# Shaping a minibinder against an HPt domain

The starting design is a 70-residue minibinder that lays its first two helices across a mostly helical face of its target, an HPt domain-containing protein from Gammaproteobacteria. Every structure here is a prediction, and every outcome is drawn from those predictions, with nothing measured.

Target sequence: MSENNVLSATTFISKRLEMKDRDGINWLIDLFINELPNYQTDLQQALTAGDGEALFLAAHKFKGSCSNLGAVSMVALCKRLEVLGRASDLEPAAIVMKNELLKEITLLKEALEQEKQQELI

Starting design: PTPKRARALRAFVDFMANPEFLEDLPDIIAFLKEVRESGDDEDQIGEKLERFVARMEKRRAVRRAARRGA

In silico complex, binder last:
């Protein structure tokens, strides 16, 4: 319930409500959902390599897509990983990734799947 | 999925990371509807995605140049 802010209605989801063709929007959501494992892998590989710049770049890219889709909770997580990657603070980054990343990806995927099933009013 | 479609999908997701995404959203949705209705196979879809991304990146570049000149 406290996770209802995973998606913001003030961005992409707002635009979805304005559009009559939900099938096009849903296919866009599916494309993003199918790419979530790749974003996760990029972050994990950067961390495993000990590469703070790679971590920053992977987090920055994921943040951009999440921001455009209104995934505000994931944006906040990505901002933290950007800061940690830029500073090469890899031990704190590993803790954030271990404790929060998979949970947030799961919540985002679930929120997007639920959004696909909502009817327009 | 074919390697071509996988590359095209990744390029499309990277295209969505751009802040201009919301300006392009109506074109993106119209494009996705066209692809859904076409009956294309995976390779044809991959080609359309690549061409769409290329076209939209060129349009983004034109918009940026116009704003700098304005």
């Amino acid at each position: 319930m406290s996770e209802n802010n995973v998606l913001s209605a003030t961005t992409f989801i707002s635009k979805r409500l304005e559009m009559k063709d939900r099938d096009g929007i849903n296919w866009l959501i599916d494309l993003f959902i199918n790419e979530l494992p790749n974003y996760q892998t990029d972050l994990q590989q950067a961390l495993t390599a000990g590469d703070g710049e790679a971590l920053f770049l992977a987090a920055h890219k994921f943040k951009g897509s999440c921001s455009n889709l209104g995934a505000v909770s994931m944006v906040a997580l990505c901002k933290r990983l950007e800061v940690l990657g830029r500073a090469s603070d890899l031990e704190p980054a590993a803790i954030v990734m271990k404790n929060e990343l998979l949970k947030e990806i799961t919540l985002l995927k679930e929120a997007l799947e639920q959004e696909k099933q909502q009817e327009l009013i | 999925p074919t390697p071509k479609r996988a590359r095209a999908l990744r390029a499309f997701v990277d295209f969505m990371a751009n802040p201009e995404f919301l300006e392009d959203l109506p074109d993106i949705i119209a494009f996705l509807k066209e692809v859904r209705e076409s009956g294309d196979d995976e390779d044809q879809i991959g080609e359309k995605l690549e061409r769409f991304v290329a076209r939209m990146e060129k349009r983004r570049a034109v918009r940026r140049a116009a704003r700098r000149g304005a």

Binder helix 1 runs from the target's L28 and L31 toward its K61, G64 and S65, and the following loop meets target N68. Helix 2 covers the target's F12, M19, I25 and W27. Each step makes one mutation in the parent sequence, meaning the best design so far.

## M16→N

Binder M16, in helix 1, rests against target L28 and makes a backbone hydrogen bond to target N68. What happens with a shorter, polar asparagine?

The ranking is about the same, and the parent sequence stands. Asparagine loses the L28 contact but keeps the hydrogen bond, which suggests that methionine's packing contributes little.

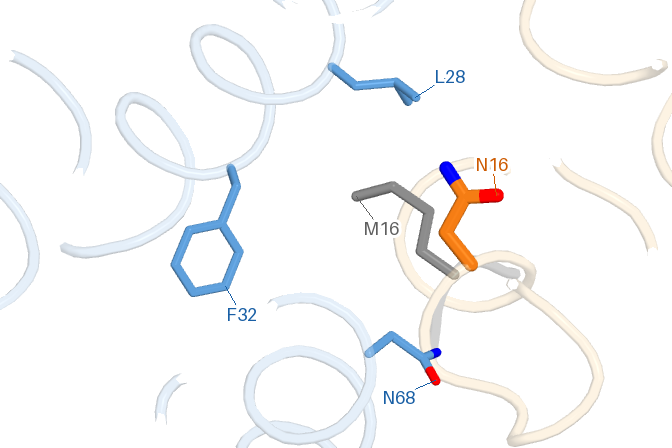
M16→N near target L28, F32 and N68, with the old side chain gray, the new one orange and target residues blue. Only one of the repeated predictions is pictured each time, with dashes for its possible hydrogen bonds; the text counts only contacts that most of the models share.

## F21→L

In helix 2, binder F21 sits among the target's F12, L28 and N68. How does leucine compare?

It ranks worse, so F21 stays. The variant cannot be placed reliably on the target, leaving its contacts unknown. A broad aromatic ring may span this patch in a way that leucine cannot.

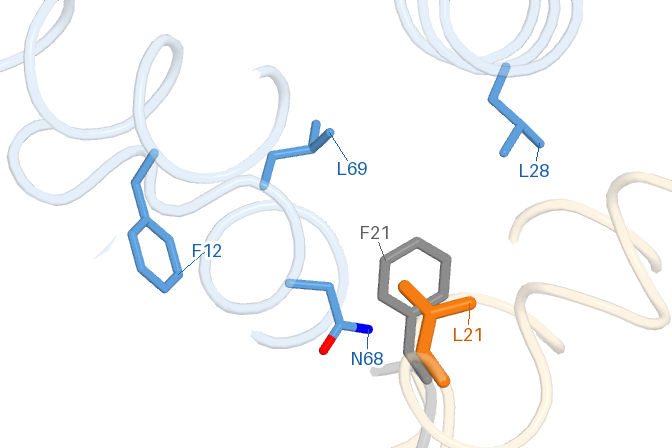
F21→L with target F12, L28, N68 and L69.

## L9→Y

Binder L9, in helix 1, only grazes target L31 and E35. What does a tyrosine do here?

The prediction hardly moves, and the mutation is set aside. Tyrosine packs against L31, while elsewhere binder E37 comes close to the similarly charged target D21. The added packing and the repulsion may offset each other.

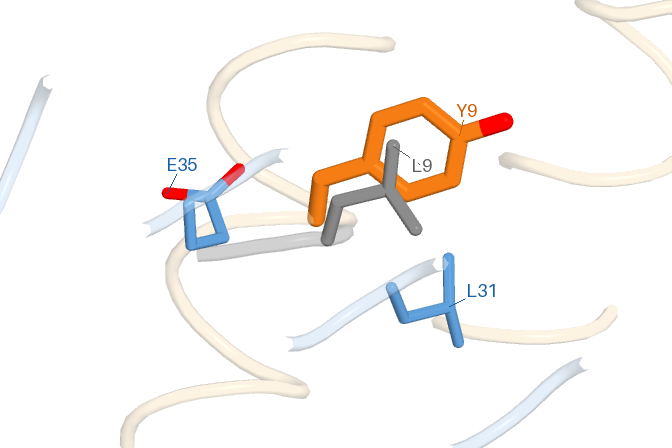
L9→Y beside target L31 and E35.

## A17→L

Binder A17, at the end of helix 1, lies against target G64 and S65. What follows if it grows into leucine?

The mutation is expected to hurt and is dropped. No trustworthy arrangement of the complex emerges. Glycine and serine let a neighbouring helix approach closely, so there is probably little room for more than a methyl group.

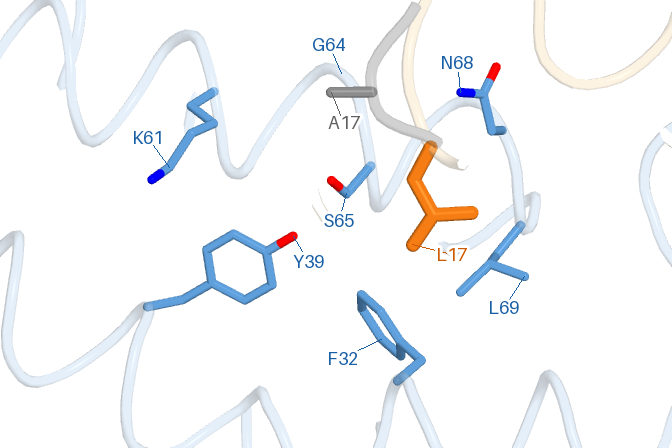
A17→L amid target residues including K61, G64, S65 and N68.

## I29→L

Binder I29, in helix 2, covers target M19, G24 and I25. Does it matter if the side chain branches one carbon farther out, as in leucine?

The modelled interaction gets stronger, and L29 enters the parent sequence. Leucine touches the same residues, while binder P26 now reaches target M19 and binder F21 leaves target L28. Leucine's shape, or its greater preference for helices, may let this segment settle more comfortably.

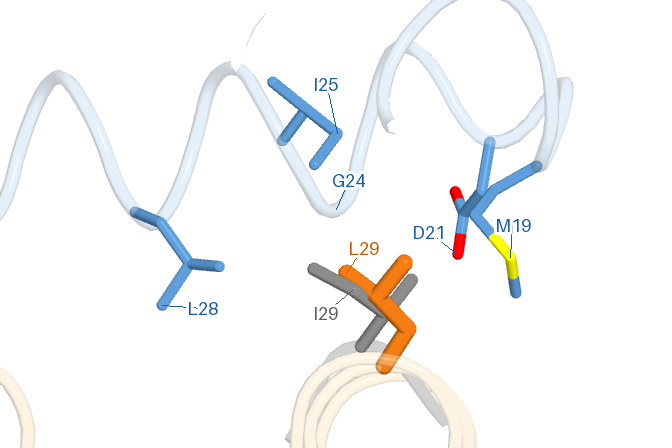
I29→L facing target M19, G24 and I25.

## L49→M

Over in helix 3, binder L49 has no consistent contact with the target. What difference does a flexible methionine make?

Essentially none is predicted, so L49 remains. Methionine just brushes target W27. Elsewhere, binder M16 gains target L31, binder V13 loses target Y39, and binder R10 loses both its salt bridge to target D42 and its unfavorable closeness to target K61. These shifts appear to balance.

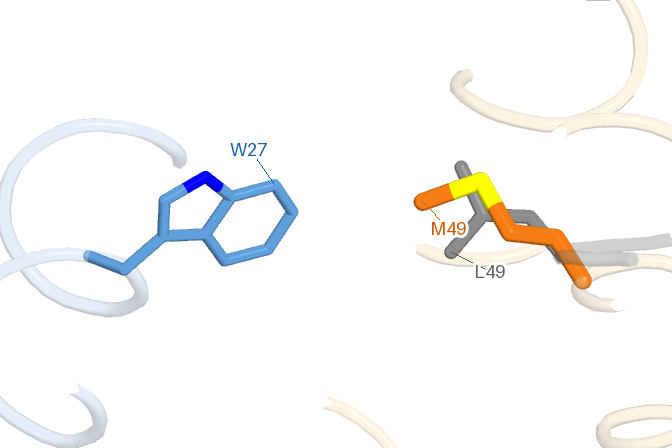
L49→M near target W27.

## N18→G

Binder N18, in the loop between helices 1 and 2, makes a backbone hydrogen bond to target N68. What if glycine removes its side chain?

This is a predicted gain, and G18 is carried forward. The hydrogen bond survives, and binder A17 forms its own backbone bond to N68. Glycine allows backbone angles that other residues find costly, which may help the turn fit around this target side chain.

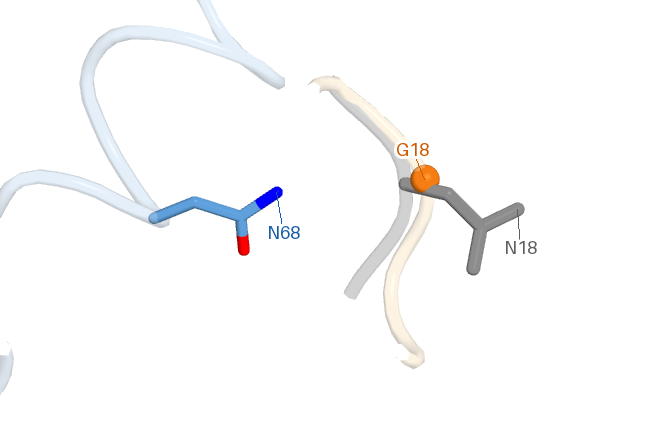
N18→G next to target N68.

## A17→M

Binder A17 now touches target S65 and hydrogen bonds through its backbone to target N68. How does a long, unbranched methionine fare?

It is expected to reduce affinity, and alanine stays. Methionine keeps those contacts and adds packing on target N68 and L69, with new packing elsewhere on target N38 and W27. However, binder F12 leaves target L28, and binder M16 loses its bond to N68. The extra bulk seems to shift helix 1 out of its seat.

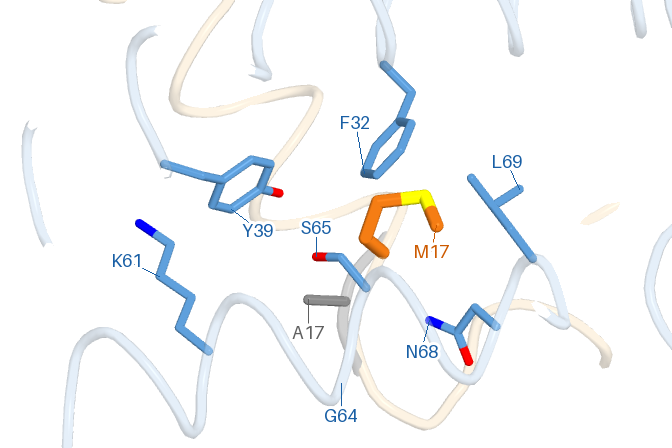
A17→M with target residues including S65, N68 and L69.

## L29→Y

Binder L29 lies over target M19, G24 and I25. What comes of putting tyrosine there?

The variant ranks worse, and the parent sequence keeps leucine. Tyrosine holds M19 and I25 but loses G24, while binder L25 parts from target K15 and binder I28 from target L28. The large ring probably props helix 2 away from the surface.

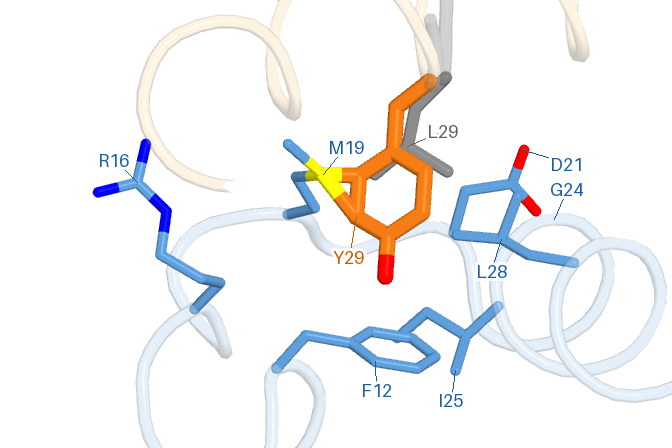
L29→Y with target residues including M19, G24, I25 and L28.

## F12→R

The binder's own F12, in helix 1, presses against target L28 and L31. What does arginine do in its place?

The predicted loss is large, and the mutation is rejected. There is no dependable model of the bound variant to inspect. A likely explanation is that arginine removes aromatic packing and brings a charge onto leucines that cannot compensate for its lost water.

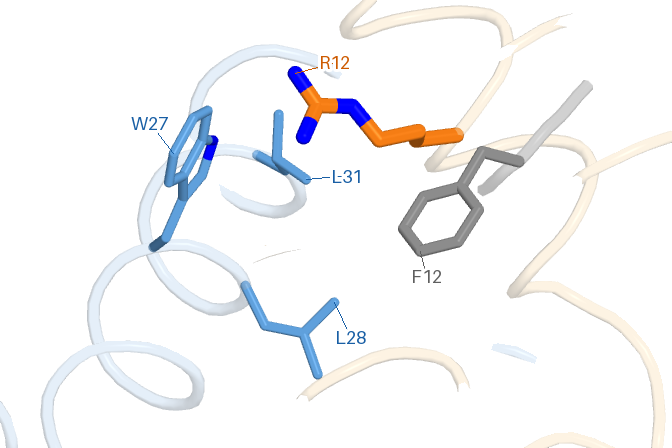
F12→R opposite target W27, L28 and L31.

## D14→I

Binder D14, in helix 1, packs against target K61 and forms a salt bridge with it. How does a hydrophobic isoleucine compare?

The modelled interaction gets weaker, so D14 is retained. Isoleucine scarcely reaches K61, although binder L25 picks up target M19. The lost charge pairing is the most plausible cause.

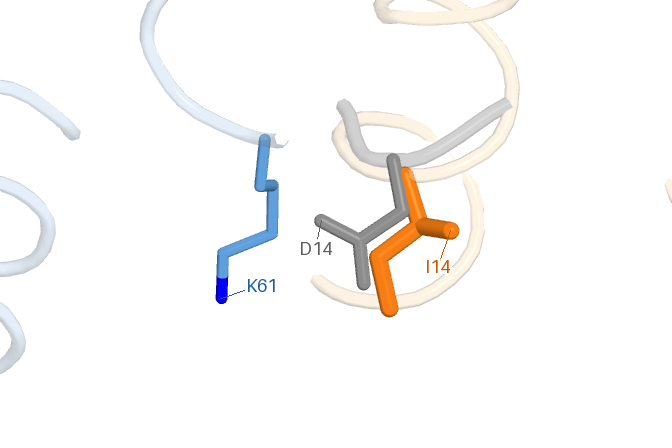
D14→I beside target K61.

## L22→H

Binder L22, in helix 2, makes only glancing contact with target K15 and N68. What changes with histidine?

The variant ranks about level with the parent sequence and is not adopted. Histidine leans on the target's F12, but this position seems peripheral enough for either side chain to serve.

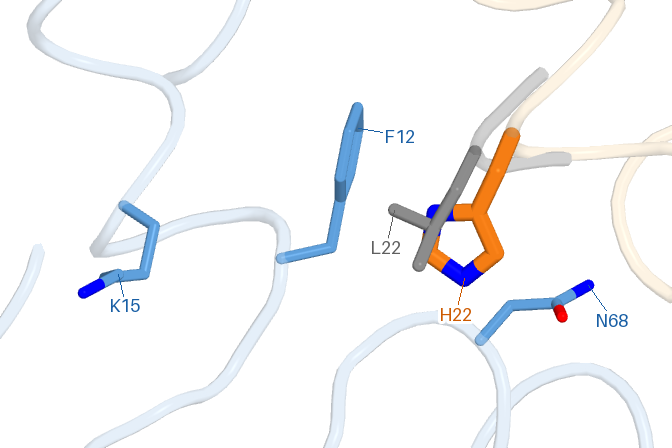
L22→H near target F12, K15 and N68.

## A17→D

Binder A17 still meets target S65, with its backbone bonded to target N68. What about a short, charged aspartate?

This is a predicted loss, and A17 remains. Aspartate contacts target G64 and S65, but the bond to N68 disappears. Leucine, methionine and aspartate differ in chemistry yet all rank below alanine, which points to size as the shared problem.

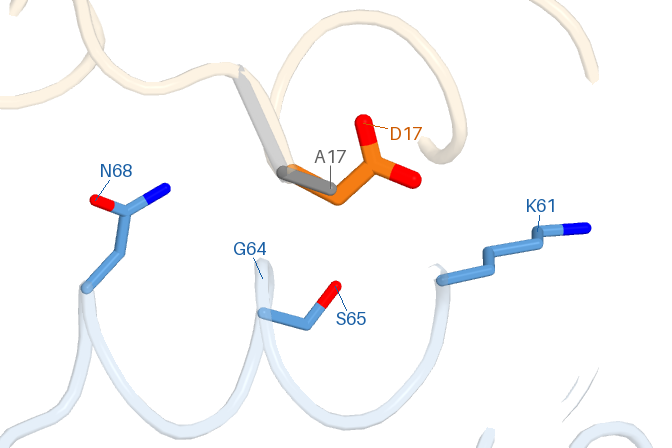
A17→D with target K61, G64, S65 and N68.

## L9→D

In the current parent sequence, binder L9 skims target W27 and L31. What happens when it becomes aspartate?

The mutation is expected to enhance affinity greatly, and D9 is kept. Aspartate packs against L31, binder F21 regains target L28, and binder V35 and R36 settle onto target W27. No new salt bridge accounts for so large an effect. Since tyrosine was neutral here, a smaller, polar residue may let the helices sit better, but the local contacts do not establish this.

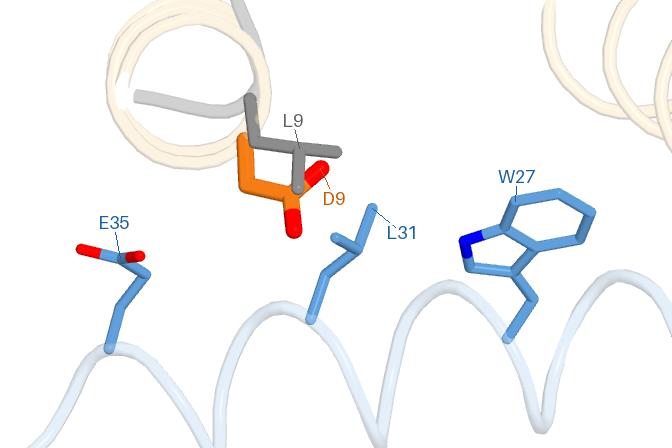
L9→D near target W27, L31 and E35.

## V35→W

Binder V35, in helix 2, rests on target W27. What results from setting one tryptophan against another?

The variant ranks far worse, so valine stays. The new ring also touches W27, and no other contact changes, so the contacts leave the drop unexplained. Tryptophan may be too bulky to fit without strain.

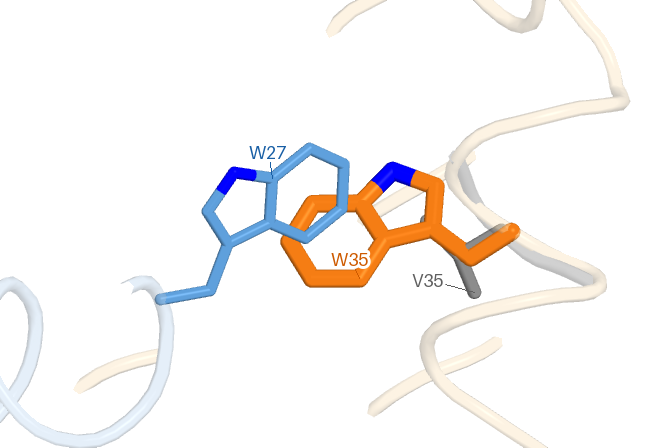
V35→W against target W27.

## R10→W

Binder R10, in helix 1, lies along target E35 and N38, forms a salt bridge with target D42 and sits near the positive target K61. How does tryptophan fare here?

Predicted affinity is about unchanged, and R10 stays. The ring spreads over target E35, N38, Y39 and K61, binder V13 gains target F32, and binder D9 nears the negative E35. Broader packing and relief from K61 repulsion may make up for the missing salt bridge.

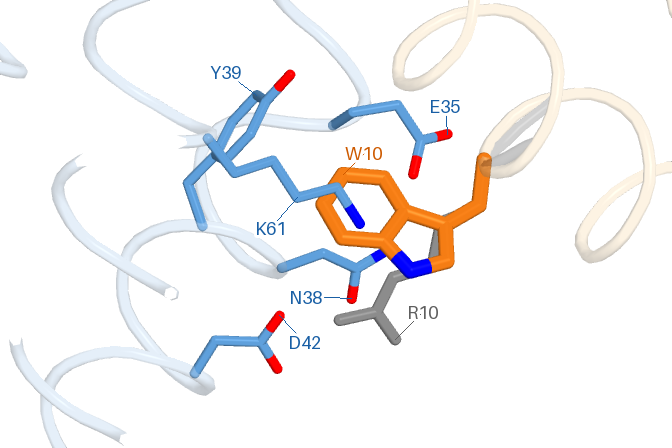
R10→W with target E35, N38, Y39, D42 and K61.

## L32→S

Binder L32, in helix 2, contacts target W27 and L28. What follows from shrinking it to serine?

The mutation is expected to help, and S32 joins the parent sequence. Serine keeps W27 but gives up L28, as does binder F21. Meanwhile, binder F12 and L49 both come onto W27. The smaller side chain probably lets the target's ring nestle among the binder's helices.

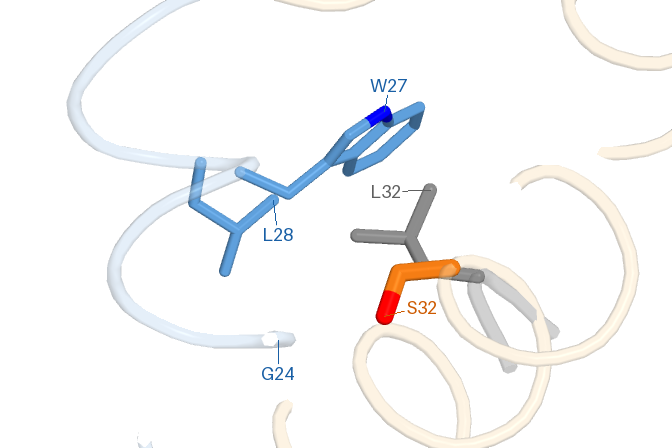
L32→S beside target G24, W27 and L28.

## R10→K

Binder R10 now packs against target E35 and forms salt bridges with both E35 and target D42. Does it matter if lysine carries the charge?

The ranking shows no real change, and arginine is retained. Lysine pairs with D42 but loses E35, and like charges approach: binder K10 with target K61, and binder D9 with E35. Together with the tryptophan result, this suggests a tolerant position.

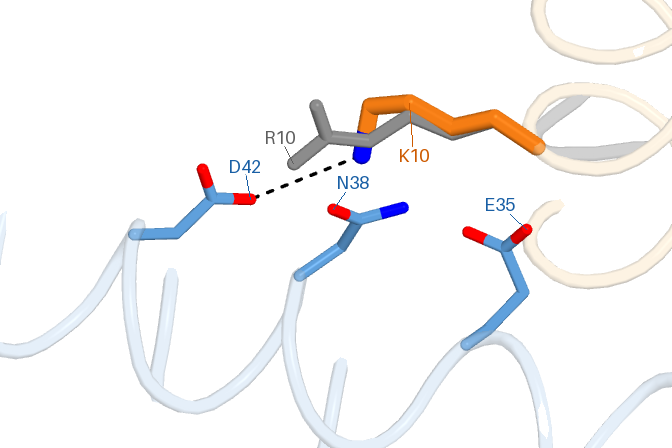
R10→K near target E35, N38 and D42.

## L9→D, N18→G, I29→L and L32→S together

The best design overall carries these four mutations. It ranks far better than the start, and its interface is predicted with confidence.

Final design: PTPKRARADRAFVDFMAGPEFLEDLPDILAFSKEVRESGDDEDQIGEKLERFVARMEKRRAVRRAARRGA

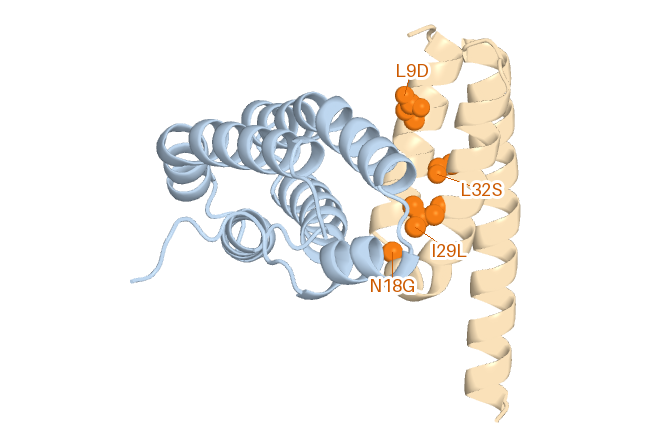
The final complex, with the target pale blue, the binder pale orange and the side chains that differ from the start as orange spheres.

## What this target wants

The predictions favor a hydrophobic centre with aromatic anchors: binder F12 on target W27, L28 and L31, and binder F21 on target F12 and N68. Over target M19, G24 and I25, they prefer leucine at binder position 29 to isoleucine or tyrosine.

They also favor small residues where the chains come close. Binder A17 fits against target G64 and S65, and with G18 it presents backbone hydrogen bonds to target N68. Around target W27 and L31, the preferred binder residues are a compact D9, S32 and V35. Among the charge pairs, binder D14 with target K61 appears worth preserving, whereas binder position 10 accepts the alternatives tried, as do 16, 22 and 49.

The changes to avoid, by these predictions, are enlarging binder position 17, placing large rings at 29 or 35, putting a positive charge at 12, trimming the ring at 21 and trading the acid at 14 for a hydrophobe. On this surface, leaving room for the helices to seat appears to count for more than adding bulk.